# A minibinder for a carboxypeptidase regulatory-like domain protein

The target is a carboxypeptidase regulatory-like domain-containing protein from Amycolatopsis.

Target sequence: MLFALEPTTPDAEILRMAGHREPAAAARGDEYTRSITFEGKNRTVVLTLTPSGEDTVRVDGWLAPPGALTVELRTGRGPLSTTSDERGRFAFDQVERGPVQLVVRDNGTTLTPSIVV

Starting binder: QKEIDNIINIFESIFKAFEKFIPKSDDDGPHSFENVKSILSNFRDFMVDPLERVLKKRVKDSKERKKLVKKYKRKFKKIIKDKLKKLKKKEKKQ

The two are predicted to dock like this:
Amino acid sequence: MLFALEPTTPDAEILRMAGHREPAAAARGDEYTRSITFEGKNRTVVLTLTPSGEDTVRVDGWLAPPGALTVELRTGRGPLSTTSDERGRFAFDQVERGPVQLVVRDNGTTLTPSIVV
Amino acid sequence: QKEIDNIINIFESIFKAFEKFIPKSDDDGPHSFENVKSILSNFRDFMVDPLERVLKKRVKDSKERKKLVKKYKRKFKKIIKDKLKKLKKKEKKQ
Repeated sequence: MLFALEPTTPDAEILRMAGHREPAAAARGDEYTRSITFEGKNRTVVLTLTPSGEDTVRVDGWLAPPGALTVELRTGRGPLSTTSDERGRFAFDQVERGPVQLVVRDNGTTLTPSIVV
Repeated sequence: QKEIDNIINIFESIFKAFEKFIPKSDDDGPHSFENVKSILSNFRDFMVDPLERVLKKRVKDSKERKKLVKKYKRKFKKIIKDKLKKLKKKEKKQ
């Protein structure tokens, strides 16, 4: 099954955006925490996005089911990587605004759609 | 105040996503119900971080800030308790 771990395999589970919490159109999300929920058959991911600088945000994430998993955030400046903790929490600080995609790696690969932070 | 309400609303709106972790057919498993409890407890703790960041920005007095953090942590716990109670009632209604 080594070829199933190749980064180009199309067999990755792709989560769907199930919810997006943002203040109404009155705010652009620059000043408020946003949330985005992604759901698949066996996994839920919640991101909260908090402004952290003029052109950056902090991405806090939560996985269910929990576990210490490798989490990668693909950004326009390249991938960032971290490991979720035993409760399924992870974070990326100082993420530049723009399109990003989350990748969760355990036995297989789980992808989110691209979102704009 | 608006930012805190936003965080509370986020917390409440995500419970739909937890329905897939609720045991459907096997109610003999305390592990299944405890998995839901554990997941919800971990989510409560996850949401405390943005809550504290907002309170640190809005409330400079450390004593008042700690009091508010404690207040909203209890609110999160109550929300979880009420949702679990509703799930238990659904399970009983066979």

Every structure and binding outcome here is a computed prediction, with no measurement behind it.

## Both helices near the target's Thr33

Round 1 mutates the binder's Ile14 to Ala and Val54 to Asn. The pair is predicted to help binding and becomes the baseline. In helix 1, Ile14 rests against the target's Val46, whereas Ala only grazes Val46 and Thr37. In helix 2, Val54 has no lasting partner, while Asn brushes the target from Asp30 to Thr33. The binder's Glu3 also gains hydrogen bonds to Thr33. A smaller side chain may let helix 1 settle differently, but neither mutation can be credited alone.

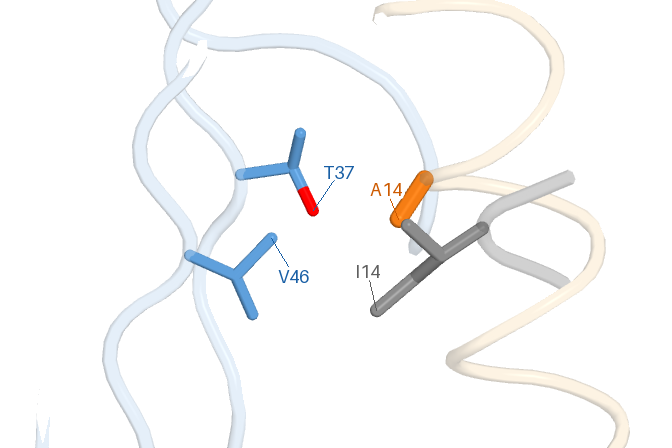
Ile14 to Ala beside the target's Thr37 and Val46, with the old side chain gray, the new one orange and target residues blue. In every panel, a dashed line is a polar contact in that particular model; the description keeps to bonds found in a majority of the models.

In round 2, the binder is altered by Glu3 to Leu and Pro50 to Met. Its modelled grip tightens, and both mutations join the baseline. Leu3 trades hydrogen bonds to the target's Thr33 for contact with Tyr32, and the binder's Asn54 now bonds to Thr33. Pro50 hardly reaches the target, but Met lies against Thr48 and Asp60. Added nonpolar contact and relief from a helix-distorting proline are both plausible contributions.

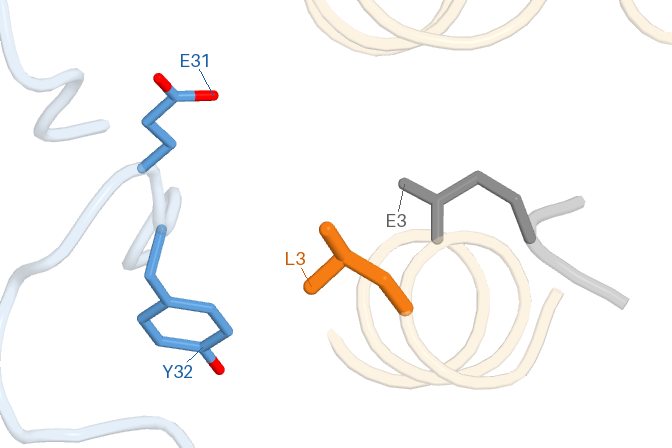
Glu3 to Leu near the target's Glu31 and Tyr32, with the old binder laid onto the new pose.

## Helix 2 and the target's arginines

Round 3 changes Phe46 to Gln and Asp49 to Asn. Predicted affinity falls far below the baseline, and no reliable bound arrangement emerges. In the baseline, Phe46 covers the target's Val46, Asp60, Gly61, Trp62 and Arg89, while Asp49 forms a salt bridge with Arg89. The amides remove both an aromatic surface and a charge, and either loss could matter.

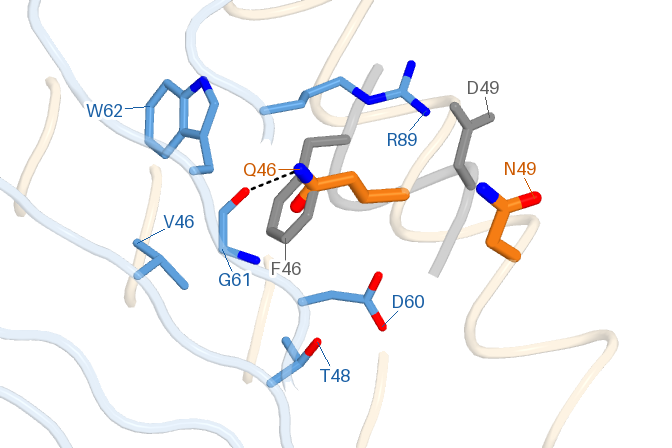
Phe46 to Gln and Asp49 to Asn, with the target's Val46, Gly61, Trp62 and Arg89.

Round 4 pairs Asn42 to Ile with Asn54 to Gln, and the computed consequence is a large loss of binding. The variant cannot be placed with confidence. The binder's Asn42 normally hydrogen-bonds to the target's Arg87, and Asn54 to Thr33. Ile has no polar group to offer, and Gln holds its amide one carbon farther out, so both bonds may be disturbed.

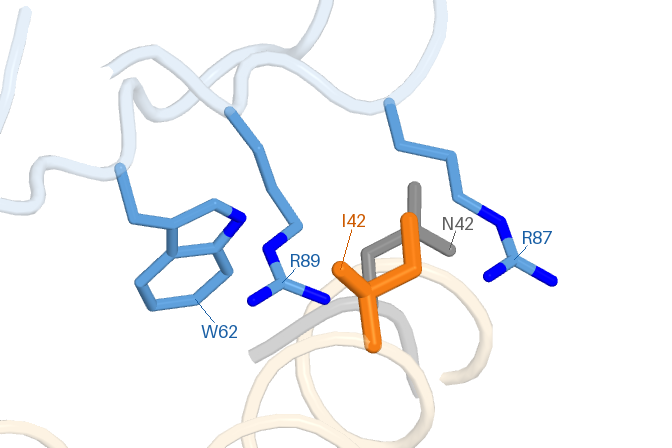
Asn42 to Ile near the target's Trp62, Arg87 and Arg89.

Round 5 is Asn42 to Leu alone: predicted binding deteriorates versus the baseline. Leu touches the target's Trp62, Pro66 and Arg87 but cannot keep the hydrogen bond to Arg87, and the binder's Leu3 leaves Tyr32. A small polar side chain seems worth more here than extra hydrophobic contact.

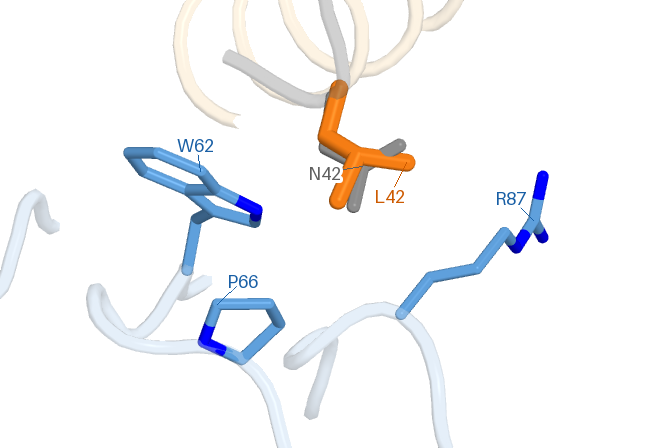
Asn42 to Leu beside the target's Trp62, Pro66 and Arg87.

Round 6 brings us to Arg53 to Tyr, which is predicted to hurt binding. The binder's Arg53 forms a salt bridge with the target's Asp60, although it also sits near the like charge of the target's Arg58. Tyr gives up both and leans on Thr50. The salt bridge apparently outweighs the repulsion.

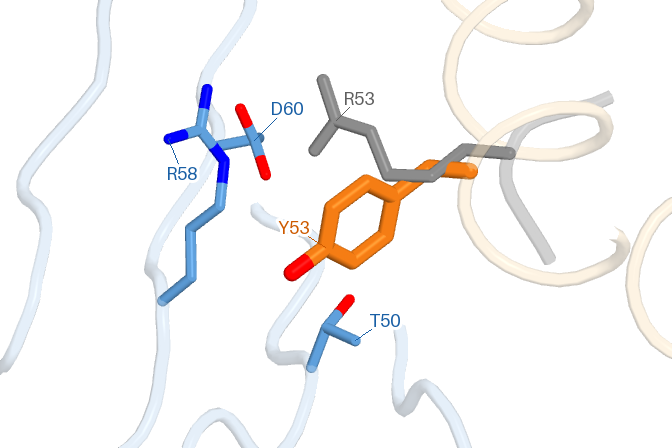
Arg53 to Tyr among the target's Thr50, Arg58 and Asp60.

## The rim of the interface

Round 7 alters the binder with Ala17 to Ser and Asp27 to Glu, and its modelled grip loosens. In helix 1, Ala17 only skims the target's Gly19 and Glu39, while Ser hydrogen-bonds to Glu39. Loop position 27 makes no sustained contact either way. The binder's Lys20 gains a bond to the target's Thr44, and the backbone of Asp45 loses one to Arg89. These contacts do not clearly explain the decline.

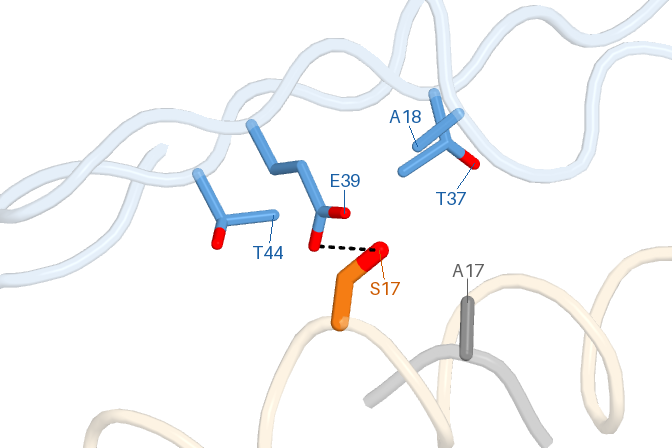
Ala17 to Ser near the target's Thr37, Glu39 and Thr44, with the old binder laid onto the new pose.

In round 8, after the binder's Asp45 goes to Met and its Arg58 to Lys, computed affinity decreases. Asp45 has a salt bridge to the target's Arg87 and a backbone hydrogen bond to Arg89, whereas Met merely brushes Arg89. Lys58 loses a faint contact with the target's Glu31 and Tyr32, and the binder's Arg53 ends up near Arg89. Removing an acid beside these arginines is a plausible cost, though it is not isolated.

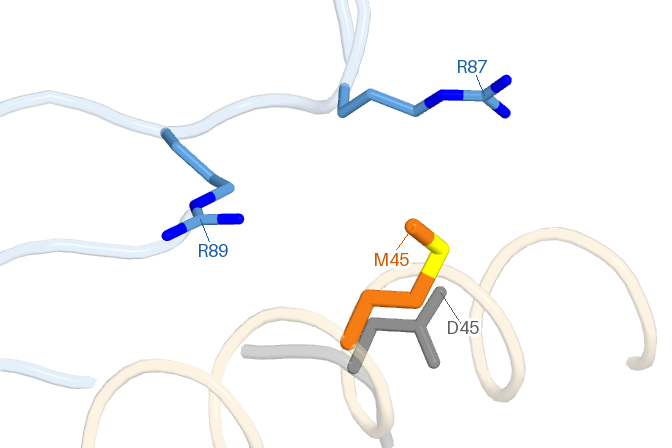
Asp45 to Met beside the target's Arg87 and Arg89.

## The surface around the target's Trp62

Round 9 combines Ile39 to Ser with Phe43 to Gln. The predicted result is a steep loss, with no dependable model of the complex. These helix 2 residues flank the target's Trp62, with Ile39 also reaching Ala64 and Pro66, and Phe43 reaching Val46. Polar replacements probably cover this hydrophobic patch poorly.

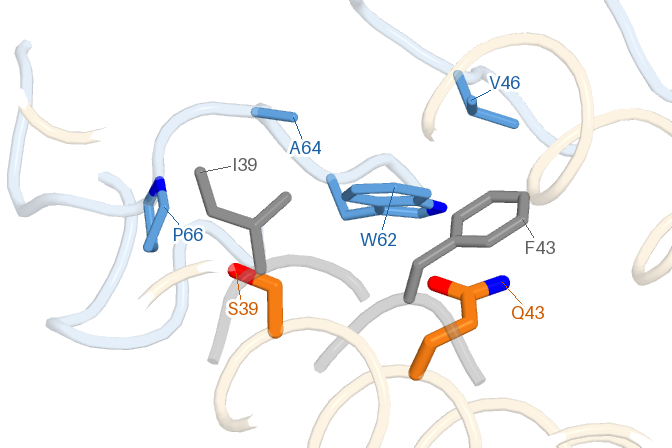
Ile39 to Ser and Phe43 to Gln, with the target's Val46, Trp62, Ala64 and Pro66.

Round 10 tries Asp45 to Phe and Phe46 to Tyr: computed binding deteriorates sharply. The bound position becomes uncertain. Phe45 cannot form a salt bridge with the target's Arg87, and Tyr46 adds a hydroxyl to a ring that sits against Gly61 and Trp62. That space may be too snug, but the paired change leaves open whether Tyr alone would fit.

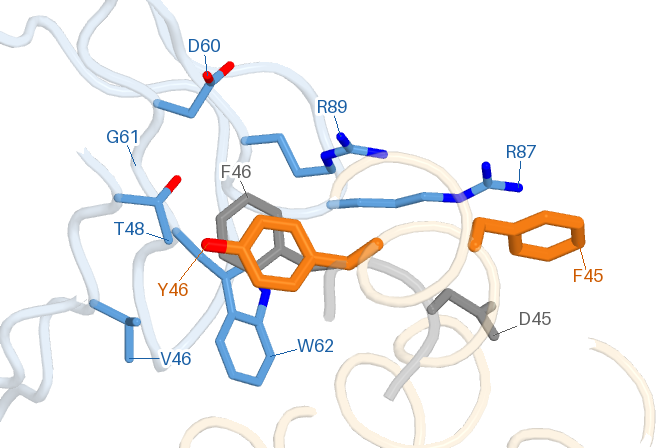
Phe46 to Tyr and Asp45 to Phe, with the target's Gly61, Trp62, Arg87 and Arg89.

Round 11 turns to Asn42 to Trp and Met50 to Thr, which are expected to hurt binding greatly. Trp42 contacts the target's Trp62, Arg87 and Arg89 without the old hydrogen bond, and Thr50 touches Thr33 in place of Thr48 and Asp60. The binder shifts, gaining some helix 1 contacts while Phe46 leaves the target's Asp60 and Gly61. Added bulk at one position and lost reach at the other may together unseat helix 2.

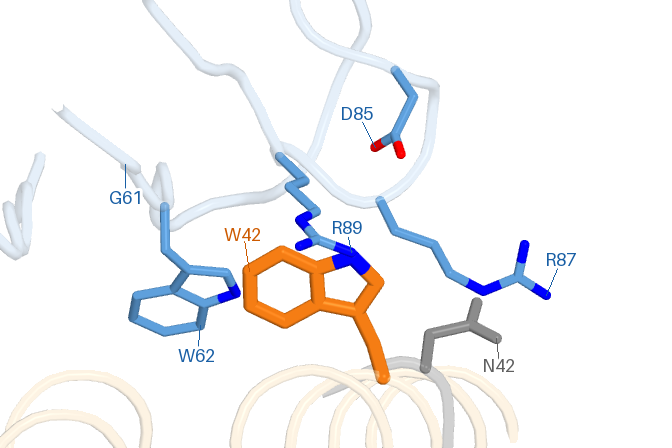
Asn42 to Trp near the target's Trp62, Arg87 and Arg89, with the old binder laid onto the new pose.

In round 12, the only alteration is Phe46 to Ser. The predicted grip loosens drastically, and no trustworthy placement is found. Ser is far too small to span the target's surface from Val46 across Trp62 to Arg89. This single mutation points to Phe46 as an anchor, and its loss could suffice to explain rounds 3 and 10.

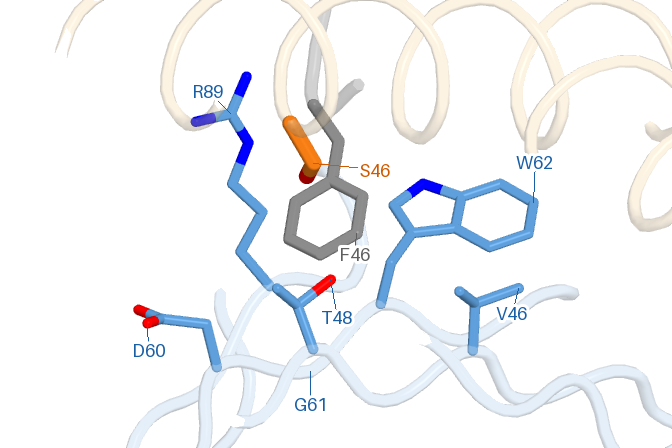
Phe46 to Ser near the target's Val46, Gly61, Trp62 and Arg89, with the variant laid onto the baseline's pose.

Following Asn42 to Lys and Lys57 to Tyr in round 13, modelled affinity drops far below the baseline. There is no credible complex to inspect. Lys42 would put a positive charge where Asn bonds to the target's Arg87, while Lys57 only grazes the target's Thr50 and Pro51 to begin with. Position 42 is the likelier cause, since Leu alone is also unfavorable there.

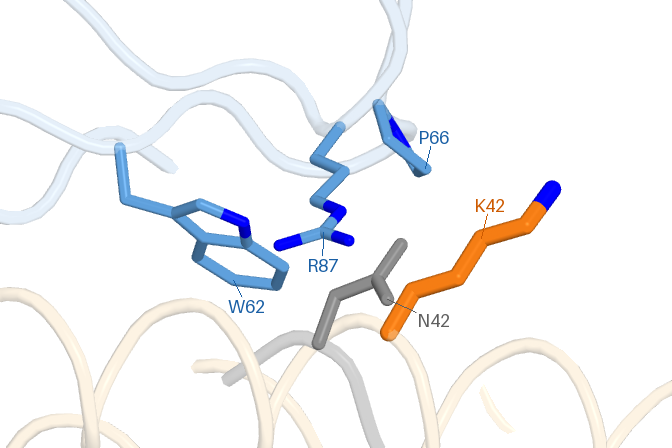
Asn42 to Lys near the target's Trp62, Pro66 and Arg87.

Round 14 makes one mutation, Phe43 to Ile, and the computed effect is a large loss. The binder has no well-defined position on the target. Ile is hydrophobic, but it is shorter than Phe and branches close to the backbone, so it probably cannot reproduce the ring's fit against the target's Val46 and Trp62.

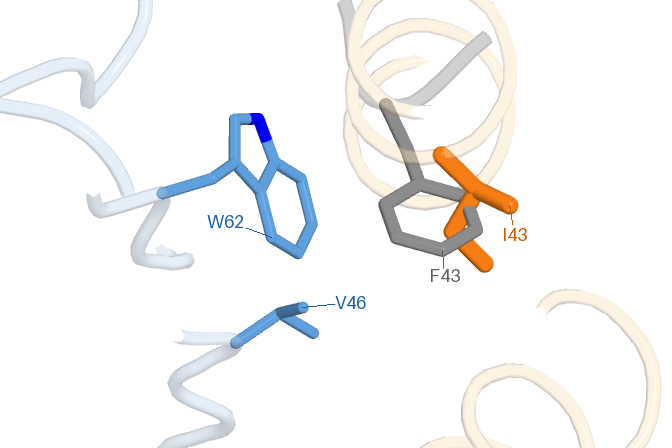
Phe43 to Ile beside the target's Val46 and Trp62, with the variant laid onto the baseline's pose.

## Nonpolar side chains across the target's strands

Round 15 is Phe21 to Met with Met50 to Leu: predicted binding weakens. In helix 1, Phe21 lies against the target's Glu39, while Met moves to Arg43, Thr44 and Pro65. Leu50 keeps the target's Thr48 but loses Asp60, as Thr does in round 11. The reach of Met50 may matter, although neither round separates it from the accompanying mutation.

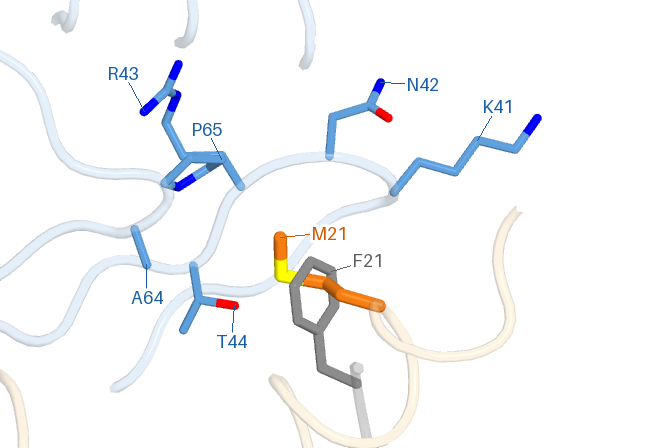
Phe21 to Met near the target's Arg43, Thr44 and Pro65, with the old binder laid onto the new pose.

Round 16 takes up Phe43 to Leu and Phe46 to Arg. They are predicted to hurt binding severely, and the complex cannot be modelled reliably. Both rings that meet the target's Val46 and Trp62 are gone, and Arg46 would bring a like charge close to the target's Arg89.

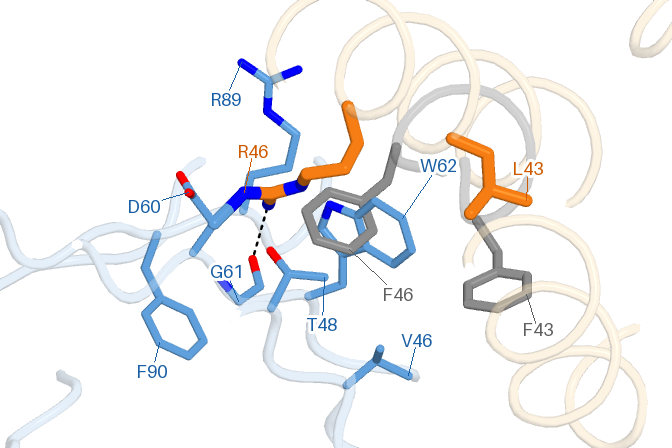
Phe46 to Arg and Phe43 to Leu, with the target's Val46, Asp60, Trp62 and Arg89.

Round 17 alters the binder by Lys24 to Leu and Phe43 to Trp, and its computed grip becomes much looser. Loop position 24 has no persistent partner before or after. Trp43 retains the target's Trp62 but loses Val46. The larger ring is the more likely cause, suggesting that aromatic character alone is not enough.

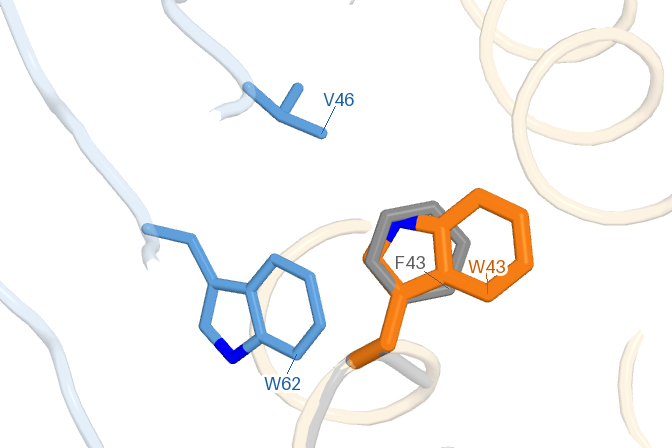
Phe43 to Trp beside the target's Val46 and Trp62.

With Phe43 to Leu alone in round 18, predicted affinity decreases, though less than with Ile. Leu keeps the target's Trp62 and, like Trp, misses Val46. The binder's Leu3 also leaves Tyr32. Phe seems to have the right shape to meet Val46 and Trp62 together, and the milder loss here implicates Arg46 in round 16.

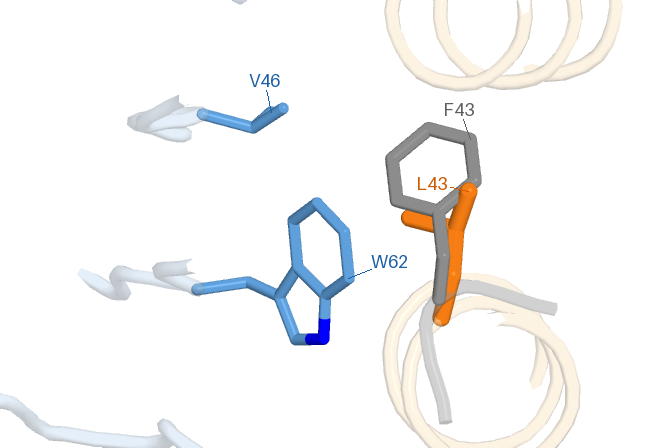
Phe43 to Leu beside the target's Val46 and Trp62.

Round 19 mutates Phe18 to Ser, for a large predicted gain in binding, and Ser18 enters the baseline. In helix 1, Phe18 presses against the target's Thr44 and Trp62, whereas Ser hydrogen-bonds to Thr37. The binder's Ile10 gains contact with the target's Glu22, and Phe11 with Thr33 and Thr48, while Asp45 loses its salt bridge to Arg87. The ring may have been propping helix 1 away from a better fit.

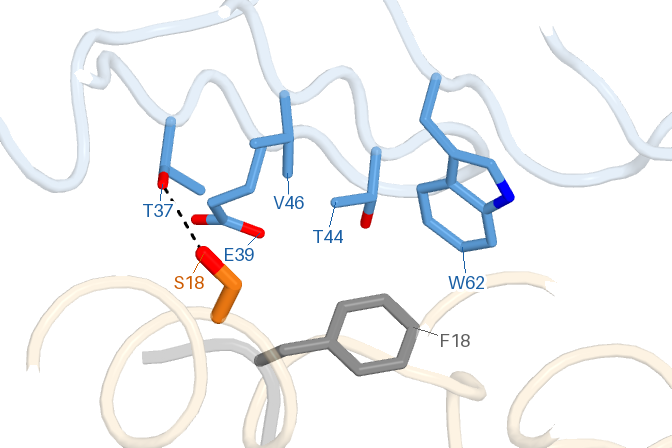
Phe18 to Ser among the target's Thr37, Thr44, Val46 and Trp62.

## What the target asks of a binder

The best design comes from round 19 and is predicted to bind far better than the start, with a confidently modelled interface. It carries Glu3 to Leu, Ile14 to Ala, Phe18 to Ser, Pro50 to Met and Val54 to Asn.

Final binder: QKLIDNIINIFESAFKASEKFIPKSDDDGPHSFENVKSILSNFRDFMVDMLERNLKKRVKDSKERKKLVKKYKRKFKKIIKDKLKKLKKKEKKQ

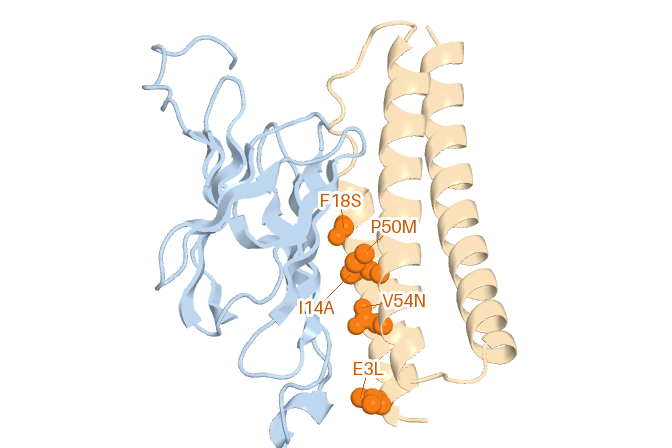
The final complex, with the target pale blue, the binder pale orange and side chains that differ from the start as orange spheres.

The predictions favor a hydrophobic center on helix 2, with Phe43 and Phe46 against the target's Trp62 and its neighbors. Ile39 and Met50 extend this surface, though they are only ever changed alongside other positions.

Around that center, they favor matched polar groups. Asn42 sits beside the target's Arg87, although its hydrogen bond is absent from the final model. Arg53 pairs with the target's Asp60. With less direct evidence, Asp49 suits the target's Arg89 and Asn54 suits Thr33.

On helix 1, they favor a small polar residue at position 18, facing the target's Thr37, and accept Ala at 14. In the final model, Ile10 covers the target's Arg21 to Pro23, Phe11 meets Thr33 and Thr48, and loop residue Lys24 forms a salt bridge with Glu39.

The predictions argue against replacing Phe43 or Phe46, making position 42 hydrophobic or positive, and giving up the charge at 53. They also caution against keeping a side chain merely because it touches the target: Phe18 contacts Trp62 just as the helix 2 rings do, yet modelled binding is much stronger with Ser in its place.